Sequence variants of a minibinder against MORN repeat-containing protein 4

A phenylalanine near the end of the target chain marks this site on MORN repeat-containing protein 4, from Boreoeutheria. It lies on a strand with a methionine and a valine, close to several charged residues.

Target sequence: MEPNAETFTAPLSSLRNEPGHTHAPAVTPSHCLTARCLSPGQGKLLFKDGSYYEGEFVDGEITGEGCRHWALTGNTYTGQFVLGEPQGHGVMKYKAGGRYEGELFRGLREGQGHLVDADGQAYWGSFHDNKRHGQGRMVFR

Starting sequence of the 76-residue minibinder: LNGHQNILEFYRAKDGSYLLIVYIDGKKQVTMKFATTAERDRMGDELEAIRRDKNFDFEKFKRLVAELRKLFPGAQ

Here is the predicted structure of the unmutated complex.
């Protein structure tokens, strides 16, 4: 999973021109090509590496429901974010195949989830720090 | 599950031990009991690594499970 020294707290973009009242990134950081306000609290960021985000912003941060694509890995996440990171419930789809649906914490699989890999092997159960943990069930093909 | 019959179940028993249960073709083959989650999960990781080996041989896997059954006879 992406260890995100470069996962920034989302750049601030203004969805409104009023000082101090922003629900989307107010500025485009140096690693972003564009930032667009789509509606109050909604925006789109296109990153220089081809990554993107579209979804909710709170106080200029990527927070709320959204979709993120990471160009380096080709992975796509749709679900809840907190301060730029997948956190809460969501779905990660992996470029190599497979998907995770469940709880995440700071970009890592954490809590209850369902992981299916590219070969169709599946796990339902608890995760901690991206790994199977606690109780669960794995089905082999 | 959709045609899948080989299963690893990770479970915590009432006595506080950590169980790893192997099913083949829908039938329980062995229940392995561990004192810690680390030991149980390491065994689970080893079984998964064997399954994911590009030279995987299901008959060899069944023989391994049969050997594990001998090591954990009281939990069958």
């Amino acid at each position: 999973m992406e260890p995100n020294a470069e996962t920034f707290t989302a750049p601030l973009s203004s969805l409104r021109n009023e000082p101090g009242h922003t629900h989307a990134p107010a500025v485009t950081p140096s690693h972003c090509l564009t930032a667009r306000c789509l509606s109050p609290g909604q925006g789109k960021l296109l990153f220089k590496d081809g990554s993107y985000y579209e979804g909710e912003f709170v106080d200029g941060e990527i927070t709320g429901e959204g979709c993120r694509h990471w160009a380096l890995t080709g992975n796509t996440y749709t679900g809840q974010f907190v301060l730029g990171e997948p956190q809460g419930h969501g779905v990660m789809k992996y470029k190599a195949g497979g998907r995770y649906e469940g709880e995440l914490f700071r970009g890592l699989r954490e809590g209850q989830g369902h992981l299916v890999d590219a070969d169709g092997q599946a796990y339902w159960g608890s995760f901690h720090d991206n790994k199977r943990h606690g109780q669960g069930r794995m089905v082999f093909r | 599950l959709n045609g899948h019959q080989n299963i690893l179940e990770f479970y915590r028993a009432k006595d506080g031990s950590y169980l790893l249960i192997v099913y083949i073709d829908g039938k329980k083959q062995v229940t392995m009991k561990f004192a810690t989650t680390a030991e149980r999960d390491r065994m689970g990781d080893e079984l998964e690594a064997i399954r994911r080996d590009k030279n995987f041989d299901f008959e060899k896997f069944k023989r391994l499970v049969a050997e594990l059954r001998k090591l954990f006879p009281g939990a069958q």

The binder's first strand pairs with this target strand through backbone hydrogen bonds from N6, L8 and F10 to target F140, M138 and G136, while its first helix forms salt bridges with target R132 and D117. All structures and binding outcomes here are computed predictions, not measurements. Mutations are always in the binder, and each design is compared with the parent sequence, the best one up to that point.

L8Y decreases predicted affinity. The leucine, on the first strand, rests against target M138 and F140, whereas the tyrosine design has no reliably modelled placement. A larger ring with a polar tip may fit this hydrophobic spot poorly.

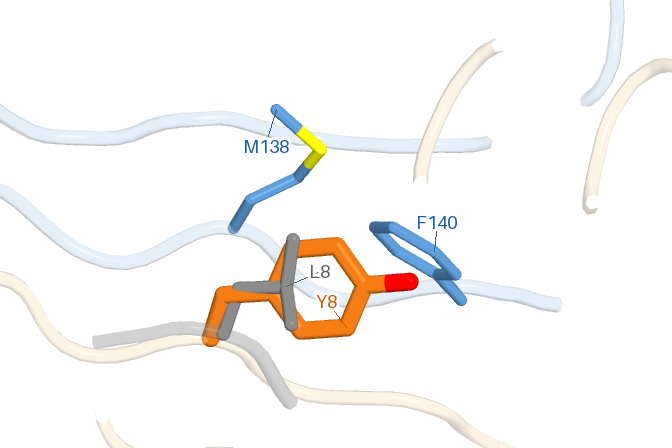
L8Y overlaid on the parent's pose near target M138 and F140, with the old side chain gray, the new one orange and target residues blue. The close-ups each come from a single predicted structure, whose polar contacts are dashed; the description keeps to bonds found in a majority of the models.

E9W makes the design less likely to bind, by the model. The parent's strand glutamate lies against target R137, and with tryptophan the complex is uncertain. Losing a negative charge beside the arginine could be responsible, as could the added bulk.

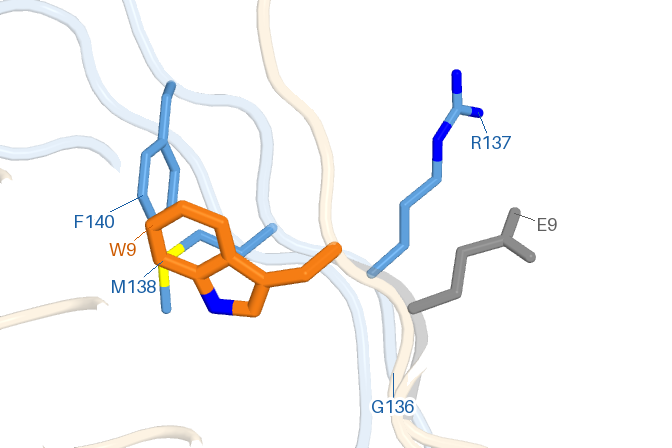
E9W overlaid on the parent's pose, with target G136, R137, M138 and F140.

With L1V/R12K, predicted affinity is about the same. The terminal leucine touches target W124, R137 and V139, and valine keeps no lasting contact, while strand residue K12 sits more fully against target Q135 than arginine does. Either these contacts matter little or the changes offset each other, and the parent is retained.

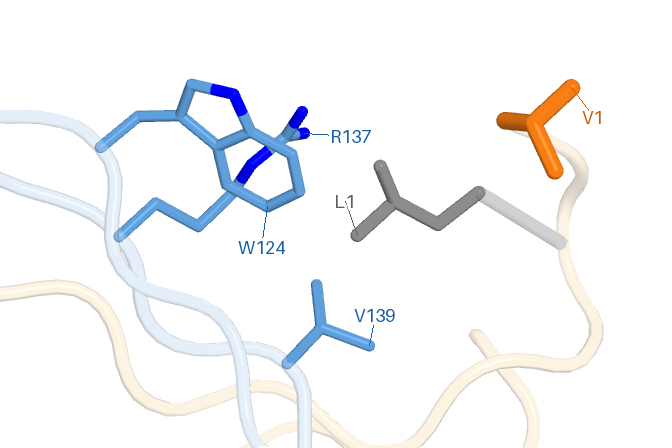
L1V with target W124, R137 and V139.

Predicted affinity decreases with R40M. This arginine on the first helix donates a hydrogen bond to the backbone of target G134. A methionine side chain cannot do so, which may explain the result, although the model gives no dependable pose to inspect.

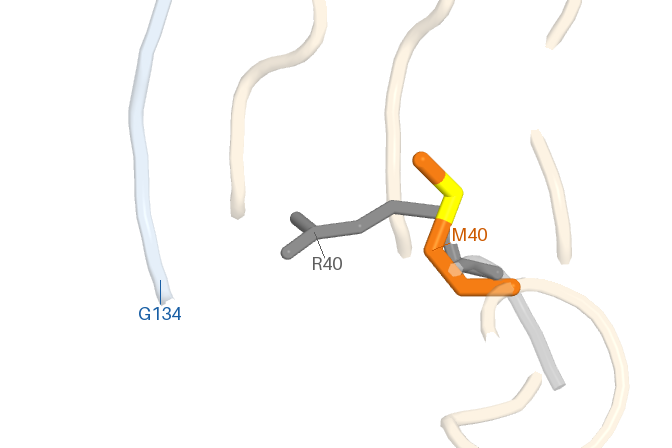
R40M overlaid on the parent's pose beside target G134.

N6I greatly increases predicted affinity. Both asparagine and isoleucine pair with the backbone of target F140 and lie against that residue. Isoleucine probably offers the ring a better hydrophobic partner, and its branched side chain suits a strand. On the binder's helix, E48 now reaches F140 too, R52 comes near target Q121 and R132, and R51 stops packing against target R141. This design becomes the parent sequence.

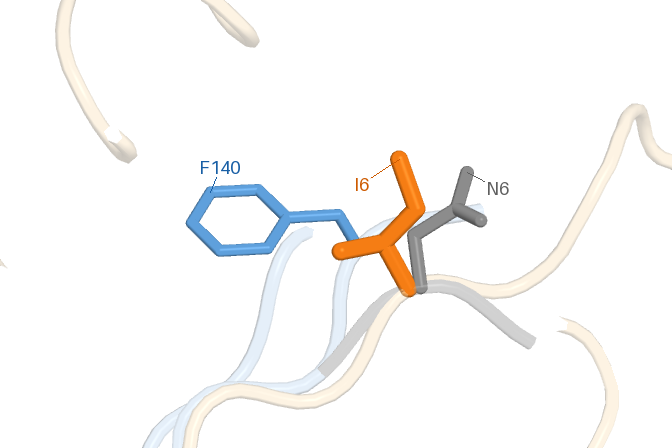
N6I beside target F140.

Q5K/F10Q is less likely to bind than the new parent, by the model. Loop position 5 touches target V139 with either residue. Q10 keeps the strand pairing and adds a hydrogen bond to the backbone of target G134, but gives up the phenylalanine's packing against target Q135 and M138, and binder R40 loses its own bond to G134. The missing ring is a plausible cause, though the mutations are not separated.

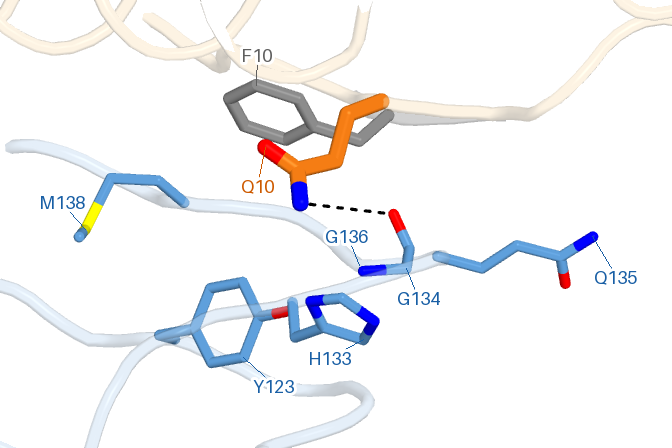
F10Q with nearby target residues, including G134, Q135, G136 and M138.

For L8R/E9D, predicted affinity decreases sharply. D9 gains a salt bridge with target R137, and R8 keeps its backbone bond but lies against target M138 instead of F140. Binder F10 and E48 both lose contact with M138. A charge inside the hydrophobic cluster may cost more than the salt bridge returns.

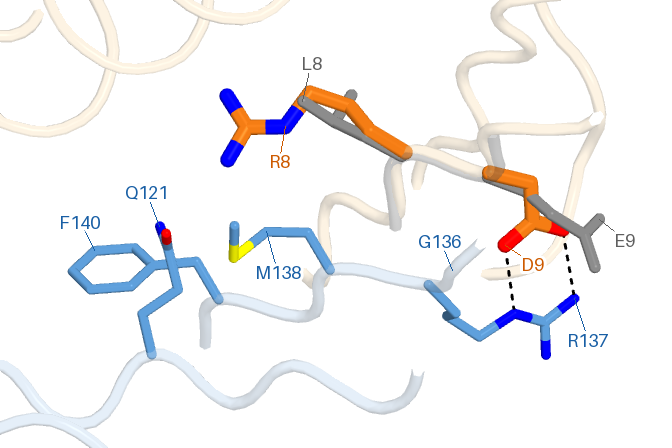
L8R/E9D with target Q121, G136, R137, M138 and F140.

R52W leaves the design much less likely to bind, by the model. The helix arginine forms a salt bridge with target D117 and rests against Q121 and F140, despite the nearby positive charge of target R132. The tryptophan design cannot be placed with confidence, perhaps because a rigid, neutral ring cannot replace that charge pairing.

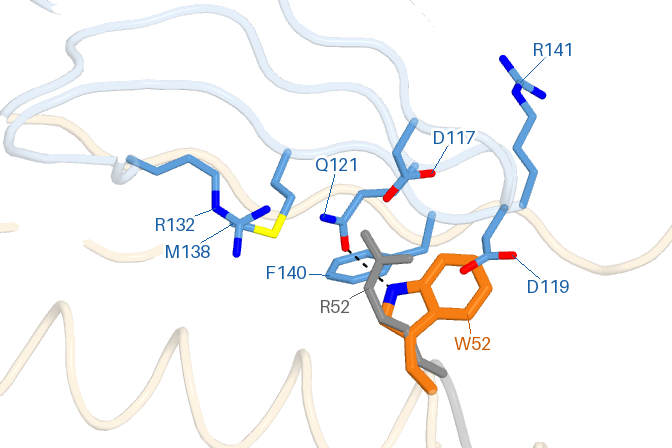
R52W with surrounding target residues, including D117, D119, Q121, R132 and F140.

N2H/R51K decreases predicted affinity. Loop position 2 has no persistent target contact in either form. On the helix, lysine lies against target F140 and hydrogen bonds to the backbone of R141, just as arginine does. The contacts do not explain the decrease.

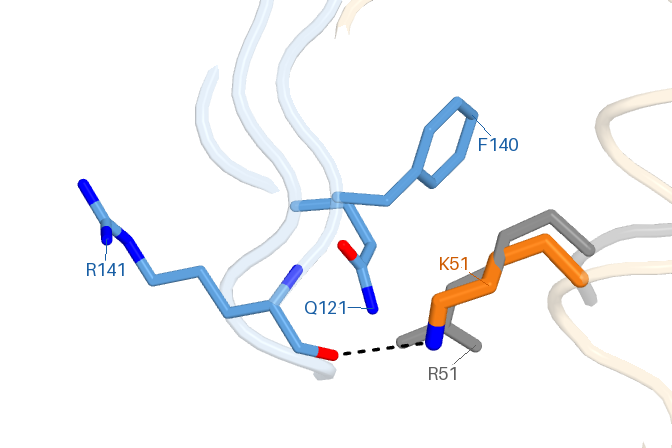
R51K with target Q121, F140 and R141.

L8D brings a large decrease in predicted affinity. Aspartate preserves the backbone bond to target M138 and still touches F140, but binder I6 loses its packing against F140, E48 leaves M138, and R51 loses its bond to target R141. New contacts from binder L1 to F140 and R141 do not compensate. A carboxylate is probably costly to bury here and may unsettle its neighbors.

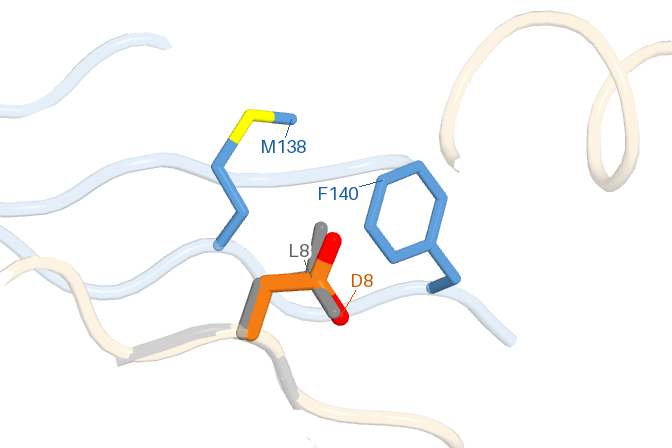
L8D beside target M138 and F140.

A38E/R42K leaves predicted affinity essentially unchanged. Neither helix position holds a stable contact with the target before or after mutation, which is consistent with that tolerance. The pair is not carried forward.

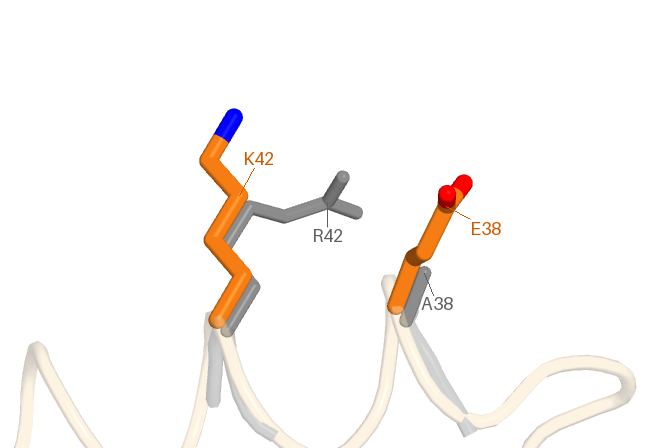
A38E/R42K, with no target residue near enough to be drawn.

By the model, F10T/R51W is less likely to bind. Threonine hydrogen bonds to the backbone of target G134 and G136 but lacks the ring's packing against Q135, G136 and M138. W51 stays against target F140 without the bond to R141, and binder E48 loses contact with M138. Either mutation could be responsible, although position 10 again trades packing for polar contacts.

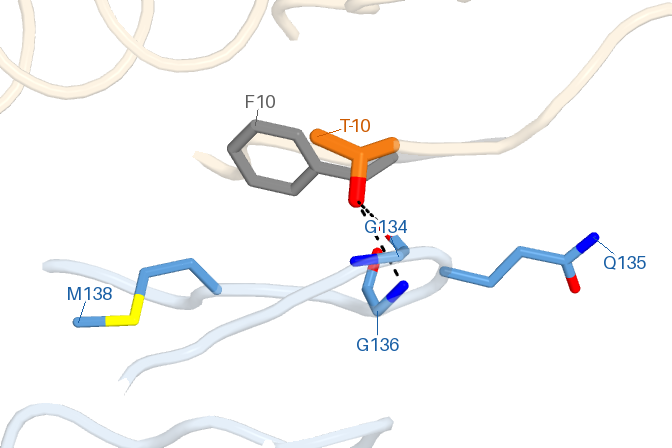
F10T with target G134, Q135, G136 and M138.

Predicted affinity increases with Y11A/T37E. Strand position 11 only grazes target Q135 as either tyrosine or alanine. On the helix, E37 brushes target H133 and G134, where threonine makes no regular contact, and binder R12 now settles against Q135. These small shifts do not clearly explain the gain, and neither mutation can be credited alone. Both join N6I in the parent sequence.

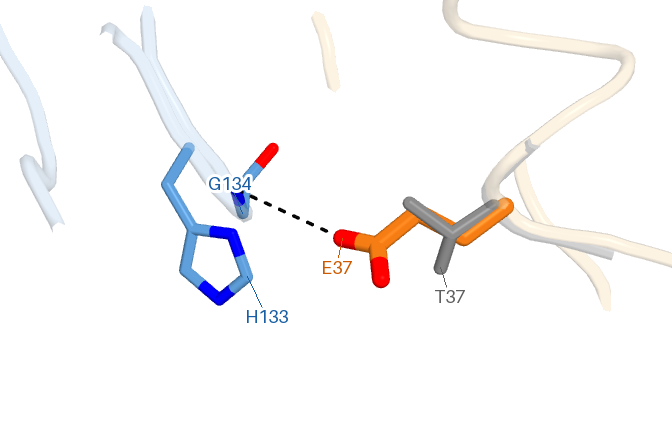
T37E beside target H133 and G134.

Relative to this parent, L8Y/E9T greatly decreases predicted affinity. L8 pairs with target M138 and rests against F140, while E9 makes only glancing contact with target G136 and R137. The variant's binding geometry is unresolved. The result agrees with that of L8Y alone, but threonine may contribute.

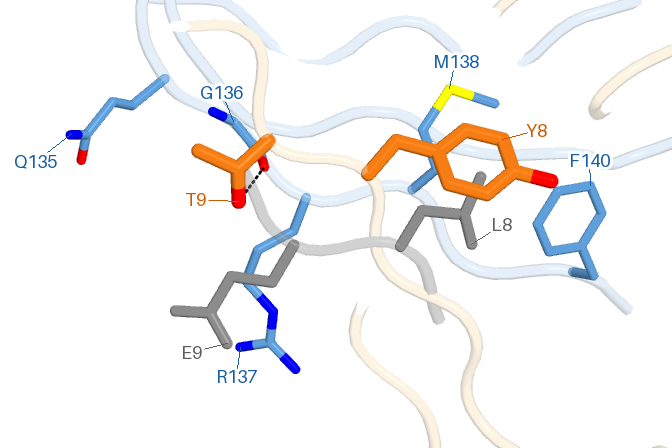
L8Y/E9T with target Q135, G136, R137, M138 and F140.

L8Y/R52V is far less likely to bind, by the model. It replaces both the leucine beside target F140 and an arginine that, in this parent, forms salt bridges with target D117 and D119. No trustworthy pose emerges. Valine cannot pair with those acids, and crowding by tyrosine may add to the loss.

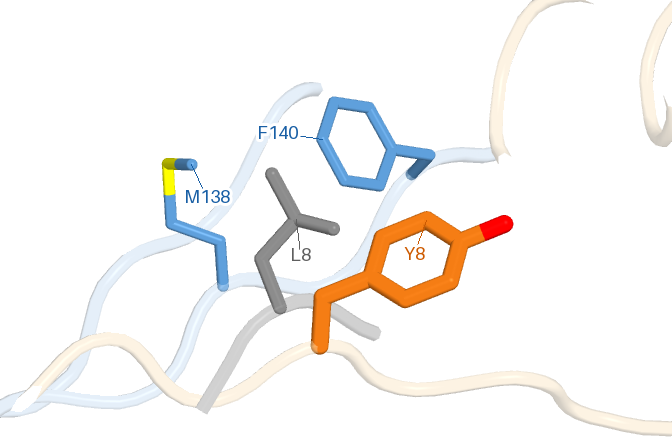
L8Y beside target M138 and F140.

F10M/E37S has little effect on predicted affinity. Methionine keeps the backbone bond and packing at target G136 and touches Y123 in place of Q135 and M138, while serine loses the glutamate's light contact with target H133 and G134. Unless the effects cancel, another sizable nonpolar residue can serve at position 10, and glutamate is not essential at 37. The parent is retained.

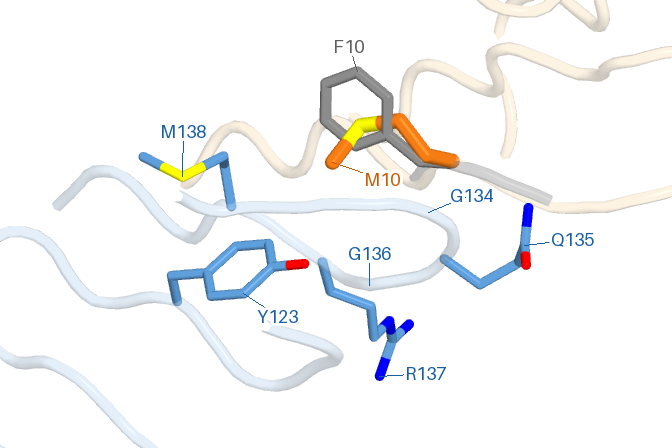
F10M with nearby target residues, including Y123, Q135, G136 and M138.

The best design overall is N6I/Y11A/T37E, with a confidently modelled interface and far higher predicted affinity than the start.

Its sequence is: LNGHQIILEFARAKDGSYLLIVYIDGKKQVTMKFATEAERDRMGDELEAIRRDKNFDFEKFKRLVAELRKLFPGAQ

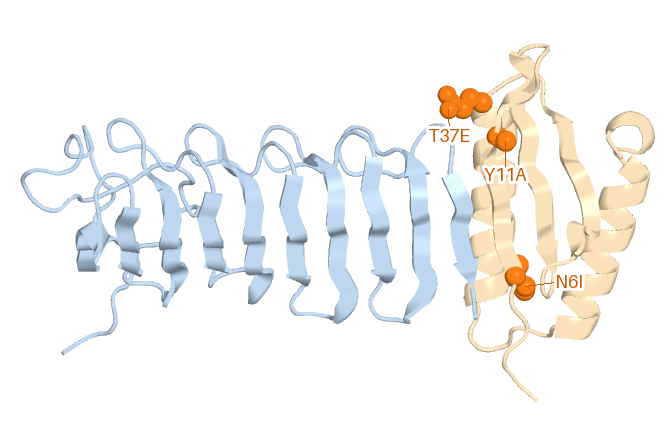
The whole final complex, with the target pale blue, the binder pale orange and the N6I/Y11A/T37E side chains as orange spheres.

The predictions favor a binder that pairs a strand with target G136, M138 and F140 and covers them with nonpolar side chains. Isoleucine is strongly preferred to asparagine at binder position 6. Leucine is preferred at 8, where every design with tyrosine, arginine or aspartate fares worse. Position 10 suits phenylalanine and apparently methionine, whereas designs with glutamine or threonine, each alongside another mutation, lose predicted affinity.

Around this core, the predictions favor helix arginines at 40, for the backbone of target G134, and at 52, for target D117 and D119. The best design also keeps E48 paired with target R132 and R51 against F140, though neither is tested alone. Positions 1, 12, 38 and 42 appear tolerant of the changes tried, and Y11A/T37E is favored as a pair. The changes to avoid are tryptophan at 9 or 52, removal of the arginine at 40 or 52, and polar or charged side chains in the hydrophobic cluster, even in designs that gain a hydrogen bond or salt bridge.